The target is a nucleotidyltransferase domain-containing protein from Algoriphagus.

Target sequence: MSDKEEIVKGIVDMASRKYPKSELYLFGSQANGNSKALSDYDILVLLDLDKVPLAKEIAIMDDFYELELRTGAVISPIVYSKSYWNKTRKSTQLFEKISNDAIRIK

Starting minibinder: MTLKERFLHRVRRRLPDLPEEEWRRMEEFADFLQRVLEENPGLSASELIAFGLWLVARRYGLRASFGPEDLDIPEYILAEIEAFFDAQ

All structures and outcomes here are a structural model's predictions, plausible but untested by experiment.

## Round 1: R13A and L37D

The binder takes R13A in helix 1 and L37D in helix 2, and is predicted to bind worse. R13 hydrogen-bonds to the backbone of target G72 and lies against V74, while binder L37 meets target L54. Neither replacement can be placed reliably. Shortening the arginine and putting a charge beside a leucine could both be costly, but their effects cannot be separated. The starting design remains the baseline.

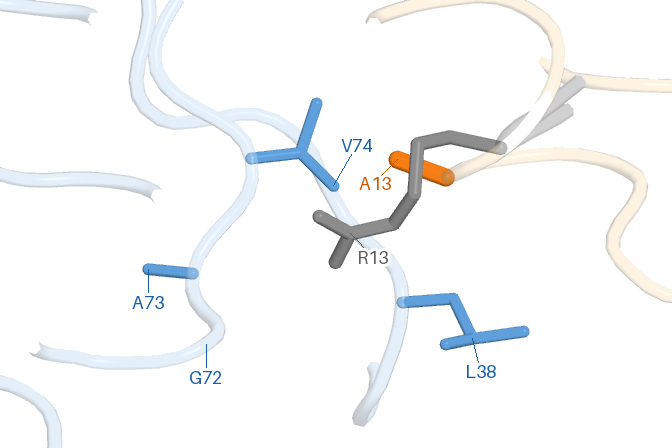
R13A near target L38, G72, A73 and V74, with the old side chain gray, the new one orange and target residues blue. Throughout, dashed lines are the polar contacts of just the one model drawn; only those that persist from model to model count as bonds in the text.

## Round 2: S46N

With S46N in helix 3, the modelled interaction gets weaker. Serine hydrogen-bonds to target E57 and the V79 backbone and touches I78. Asparagine keeps all this and adds packing against E57 and M61, although binder M1 loses its backbone bond to target D62. The local contacts don't explain the loss; perhaps the larger amide fits awkwardly. Serine stays.

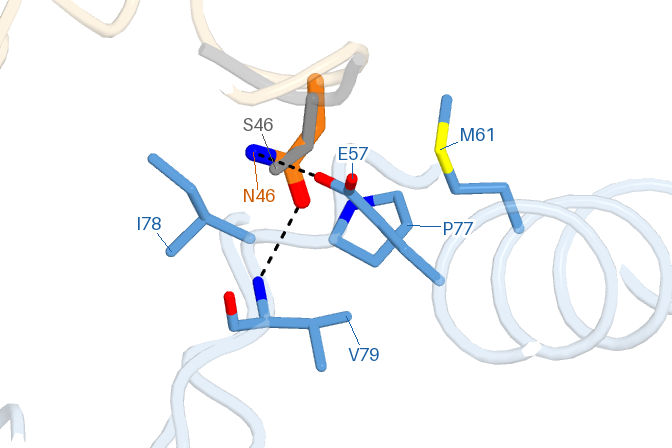
S46N among target E57, M61, P77, I78 and V79.

## Round 3: D70N

The loop mutation D70N leaves predicted binding about the same and is not kept. Asparagine still packs against target L94 and bonds to its backbone, but gives up the salt bridge to target K97 and a main-chain hydrogen bond to R89. The charge here seems dispensable.

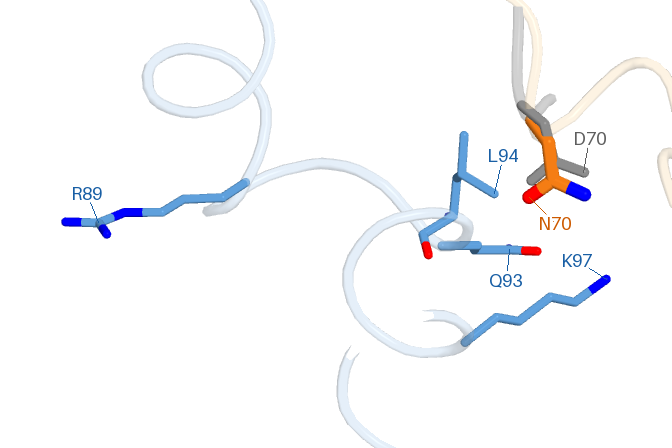
D70N beside target R89, Q93, L94 and K97.

## Round 4: R63H

R63H, earlier in that loop, scores about level with the baseline, which stands. Arginine sits near the like-charged target K36, whereas histidine makes no lasting contact. Removing the apparent repulsion gains nothing, perhaps because long, flexible side chains can already avoid each other.

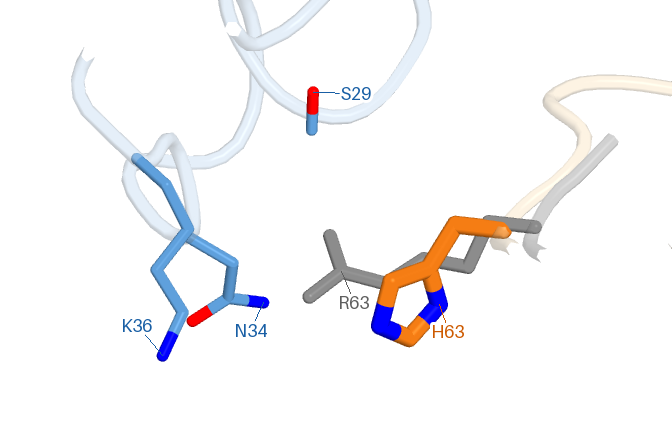
R63H near target S29, N34 and K36.

## Round 5: D86E

In helix 4, D86E makes no appreciable difference to predicted binding. Neither acid has a persistent partner on the target, so an extra methylene presumably has little to act on. The baseline keeps aspartate.

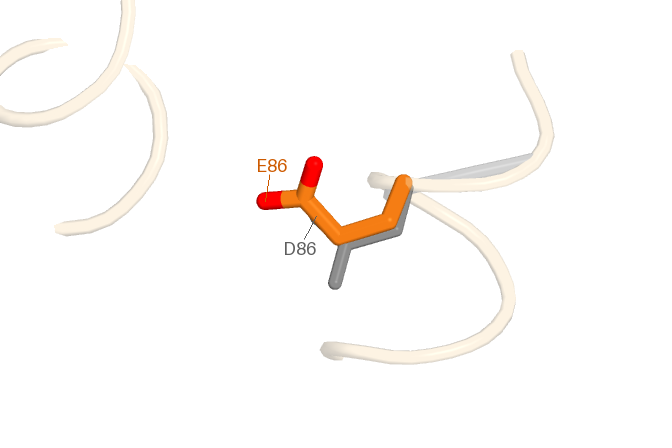
D86E, with no target residue near enough to draw.

## Round 6: M1N and D70Q

Pairing M1N at the binder's N terminus with D70Q is expected to be neutral, and neither is kept. Residue 1 trades packing on target Y65 for packing on D62, which it now hydrogen-bonds through its side chain. Q70 retains contact with target R89 and L94 but loses the K97 salt bridge and the bond to the L94 backbone. Small opposing effects could be hidden in the pair.

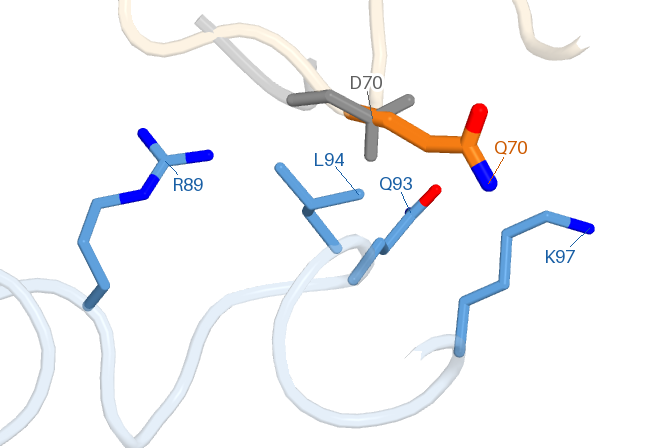
D70Q with target R89, Q93, L94 and K97.

## Round 7: D70V

D70V also leaves the modelled interaction essentially unchanged. Valine rests against target L94, and a main-chain hydrogen bond to target Y80 replaces the aspartate's polar contacts. The position appears to tolerate even a small nonpolar side chain. D70 stays.

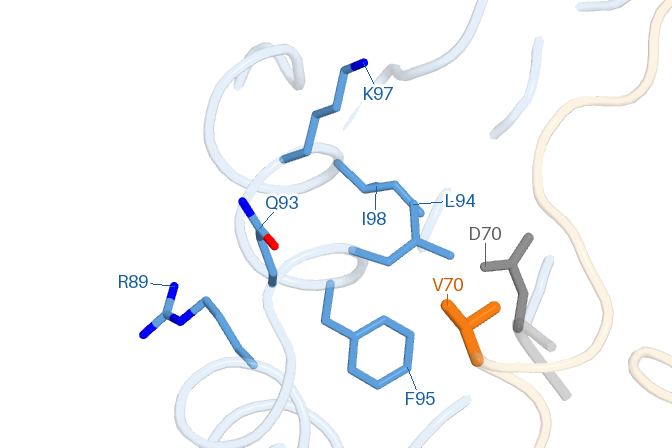
D70V near target R89, Q93, L94, F95, K97 and I98.

## Round 8: R6W

R6W in helix 1 is predicted to boost binding and joins the baseline. Arginine packs against target M61, bonds to its backbone and forms a salt bridge with D62. Tryptophan instead lies against M61 and Y65, while binder H9 gains a hydrogen bond to target E68. Covering this nonpolar stretch of target helix with a ring may more than repay the lost ion pair.

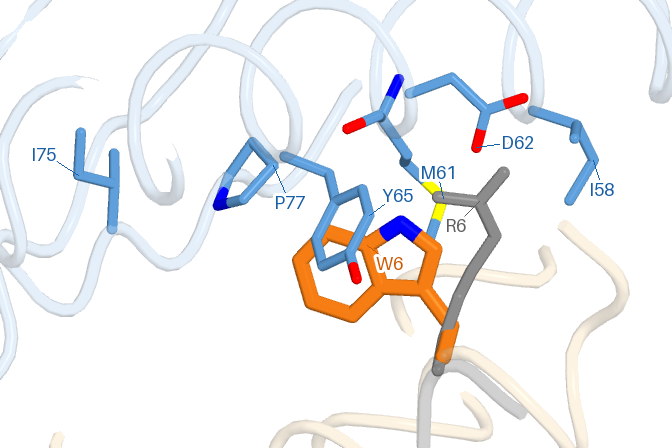
R6W with target I58, M61, D62, Y65, I75 and P77.

## Round 9: E47Y

E47Y in helix 3 scores below the baseline and is dropped. Glutamate both touches and hydrogen-bonds to target Y80. Tyrosine contacts Y80 and I78 without that bond. Elsewhere, the binder's main chain loses its link from D70 to target R89 and gains one from S65 to target K97. The acid's polar fit probably matters more than added aromatic surface.

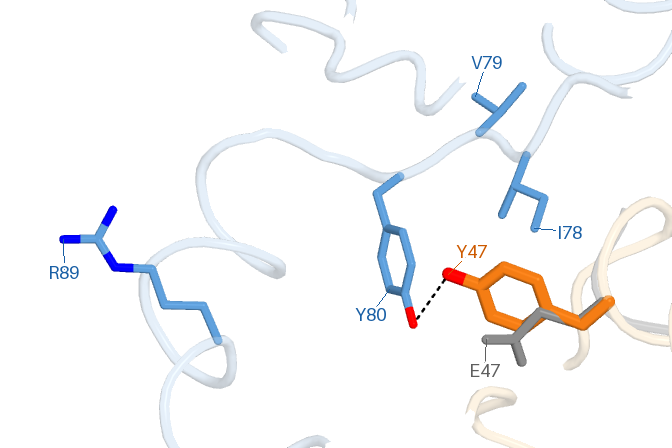
E47Y beside target I78, V79, Y80 and R89.

## Round 10: F66L

With the loop mutation F66L, the modelled interaction gets much stronger, giving a new baseline. Phenylalanine contacts target F27 and I78, and leucine contacts F27 and L94. Binder D70 also loses its bond to the target L94 backbone. These shifts hardly explain so large a gain, though a smaller, branched side chain may sit more comfortably in this hydrophobic patch.

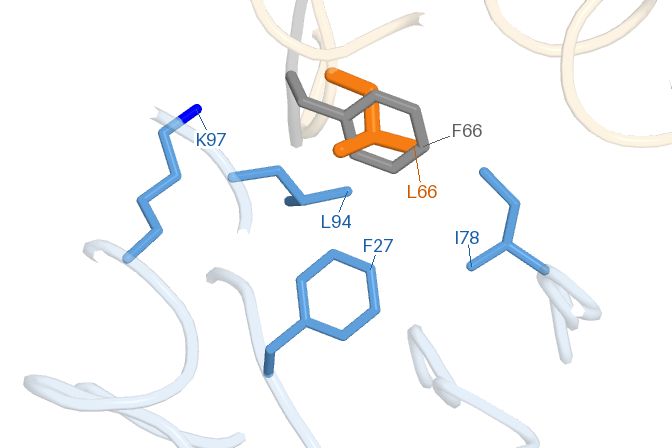
F66L among target F27, I78, L94 and K97.

## Round 11: L66F and D70Y

Combining L66F with D70Y is expected to hurt badly, so the baseline holds. Phenylalanine returns to target F27 and I78, letting go of L94. Y70 lies against target Q93 and L94 and lacks the K97 salt bridge. Given round 10, the reversal at 66 could account for the loss, leaving the tyrosine's share unknown.

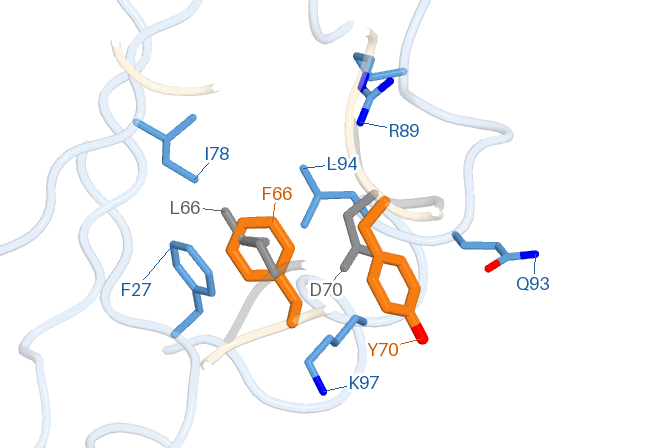
D70Y and L66F with target F27, I78, R89, Q93, L94 and K97.

## Round 12: L71Q

L71Q, in the same loop, is predicted to diminish binding sharply and is discarded. Leucine only grazes target I78 and R89, and glutamine only R89. Binder S46, however, loses its bond to the target V79 backbone. Such faint direct contacts don't explain the drop; L71 may help position the loop and helix 3.

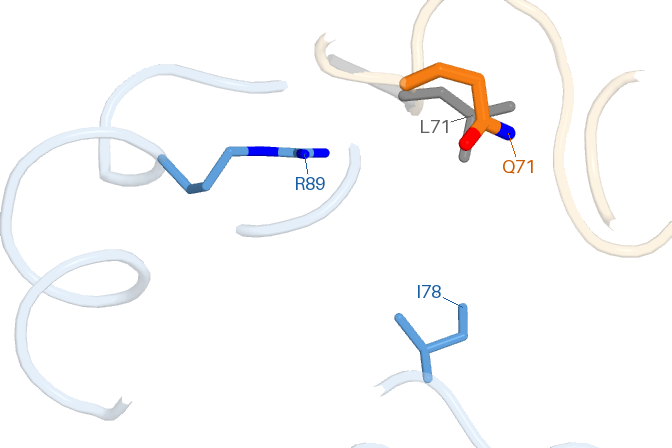
L71Q near target I78 and R89.

## Round 13: M1E and D72N

A binder carrying M1E and the loop mutation D72N is predicted to bind worse, and the baseline is unchanged. E1 keeps the contacts with target D62 and Y65 but brings its negative charge close to D62. N72 preserves the packing and hydrogen bond with target Y84, while binder H9 loses target E68 and bonds to Y65. Repulsion is a plausible cause, but neither mutation is isolated.

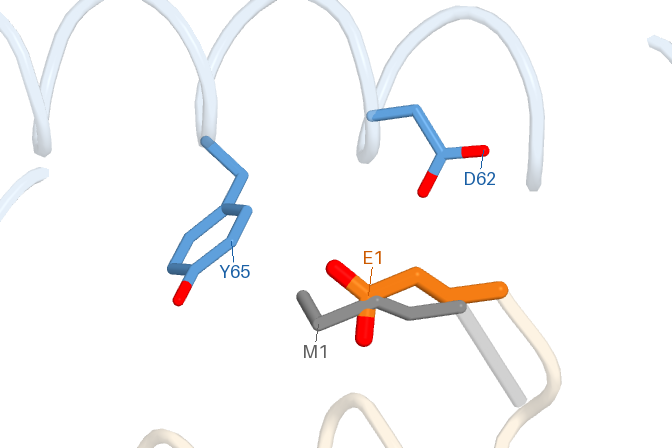
M1E beside target D62 and Y65.

## Round 14: S46T

S46T is expected to help and is carried forward. Threonine preserves serine's hydrogen bonds to target E57 and the V79 backbone, and extends the packing from I78 to E57, M61 and P77. Asparagine also added packing yet fared worse, so the likely advantage is shape: a methyl group fills space while the hydroxyl keeps its short reach.

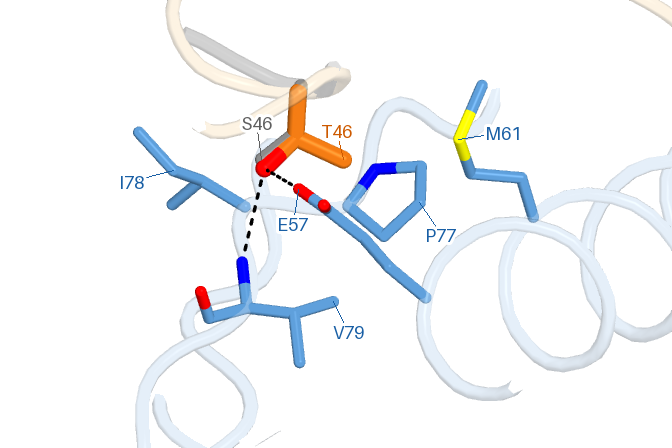
S46T among target E57, M61, P77, I78 and V79.

## Round 15: A45K and L66H

Together, A45K in helix 3 and L66H score far below the baseline and are set aside. K45 keeps the main-chain bond to target E57 and reaches M61. H66 contacts target F27 and I78, losing L94. A polar ring in that hydrophobic patch and a long, charged side chain at 45 are both suspects.

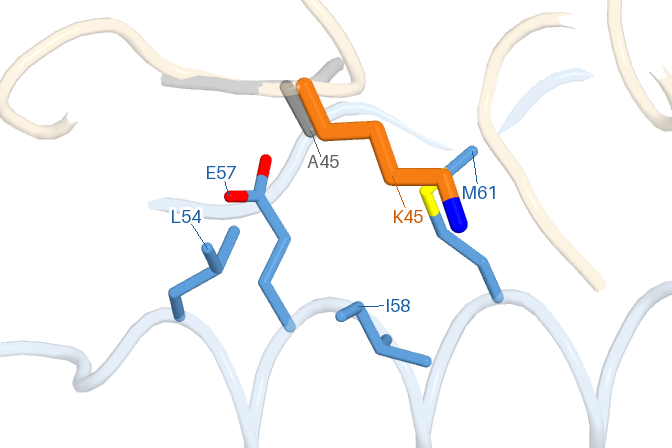
A45K near target L54, E57, I58 and M61.

## Round 16: A45H

A45H alone makes the modelled interaction much weaker, so alanine stays. Histidine retains the main-chain bond to target E57 and presses against L54, E57, I58 and M61, while binder D72 loses its packing on target Y84. The added contact may reflect crowding where helix 3 needs to approach closely.

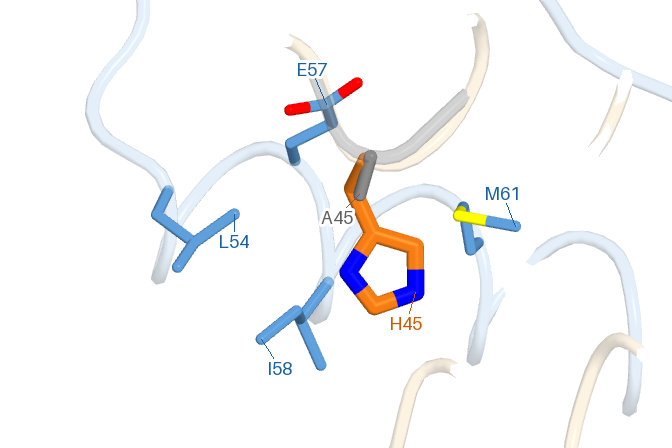
A45H with target L54, E57, I58 and M61.

## Round 17: R14M

Predicted binding holds steady with R14M in helix 1, which is not adopted. A salt bridge to target D40 gives way to packing on L38, and binder A57 and R63 also pick up that leucine. Binder H9 and D72 lose some packing, so gains and losses may cancel.

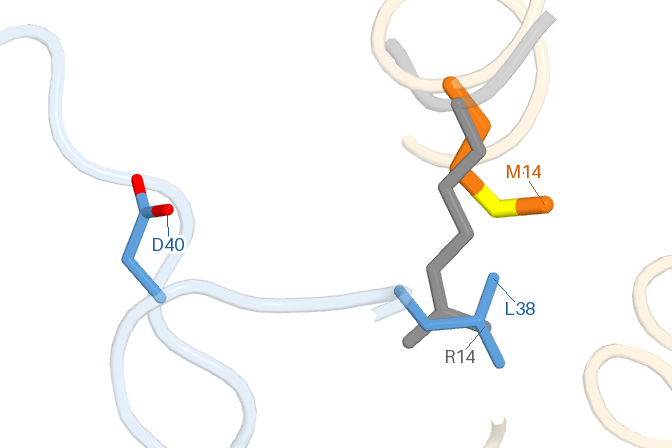
R14M beside target L38 and D40.

## Round 18: W6H and R14A

W6H with R14A scores above the baseline, and both are kept. In the baseline, W6 lies against target M61 and P77 and bonds to the M61 backbone. Histidine packs against M61 and D62 and hydrogen-bonds to D62. A14 gives up the target D40 salt bridge and merely brushes K36 and L38. Binder R10 leaves target E68 and I75 for the L38 backbone. Smaller side chains may let helix 1 settle differently, but neither mutation can take the credit alone.

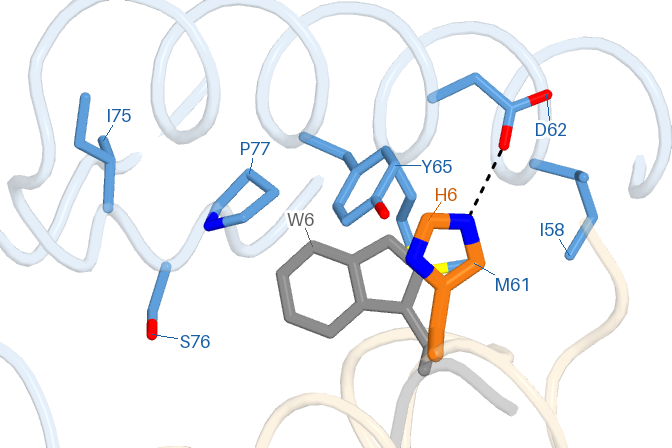
W6H with target I58, M61, D62, Y65, I75, S76 and P77.

## The best design

The best variant carries R6H, R14A, S46T and F66L relative to the start, and is predicted to bind far better than the starting design.

Its sequence: MTLKEHFLHRVRRALPDLPEEEWRRMEEFADFLQRVLEENPGLSATELIAFGLWLVARRYGLRASLGPEDLDIPEYILAEIEAFFDAQ

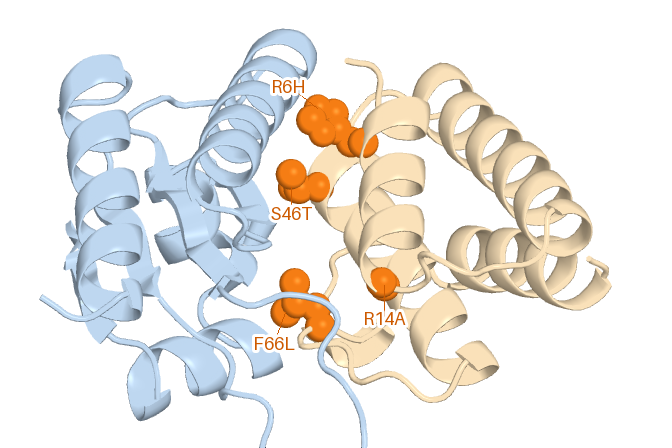
The whole final complex, with the target pale blue, the binder pale orange and side chains that differ from the start as orange spheres.

## What this target wants

The predictions favor compact side chains at the heart of the interface: leucine at binder position 66 against target F27, I78 and L94, threonine at 46 bridging target E57 and the V79 backbone, and alanine at 45. They also favor glutamate at 47, facing target Y80 and R89, and leucine at 71, probably as a support. At position 6 they prefer a ring against target M61, either tryptophan or, when paired with alanine at 14, histidine.

The predictions argue against histidine at 45, asparagine at 46, tyrosine at 47, phenylalanine at 66 and glutamine at 71. Evidence for keeping binder R13 and L37, and for avoiding an acid at position 1, comes only from paired mutations. Position 70 is fairly tolerant, and its salt bridge appears optional, as does that of binder R14. Across the series, a good fit seems to count for more than extra contacts.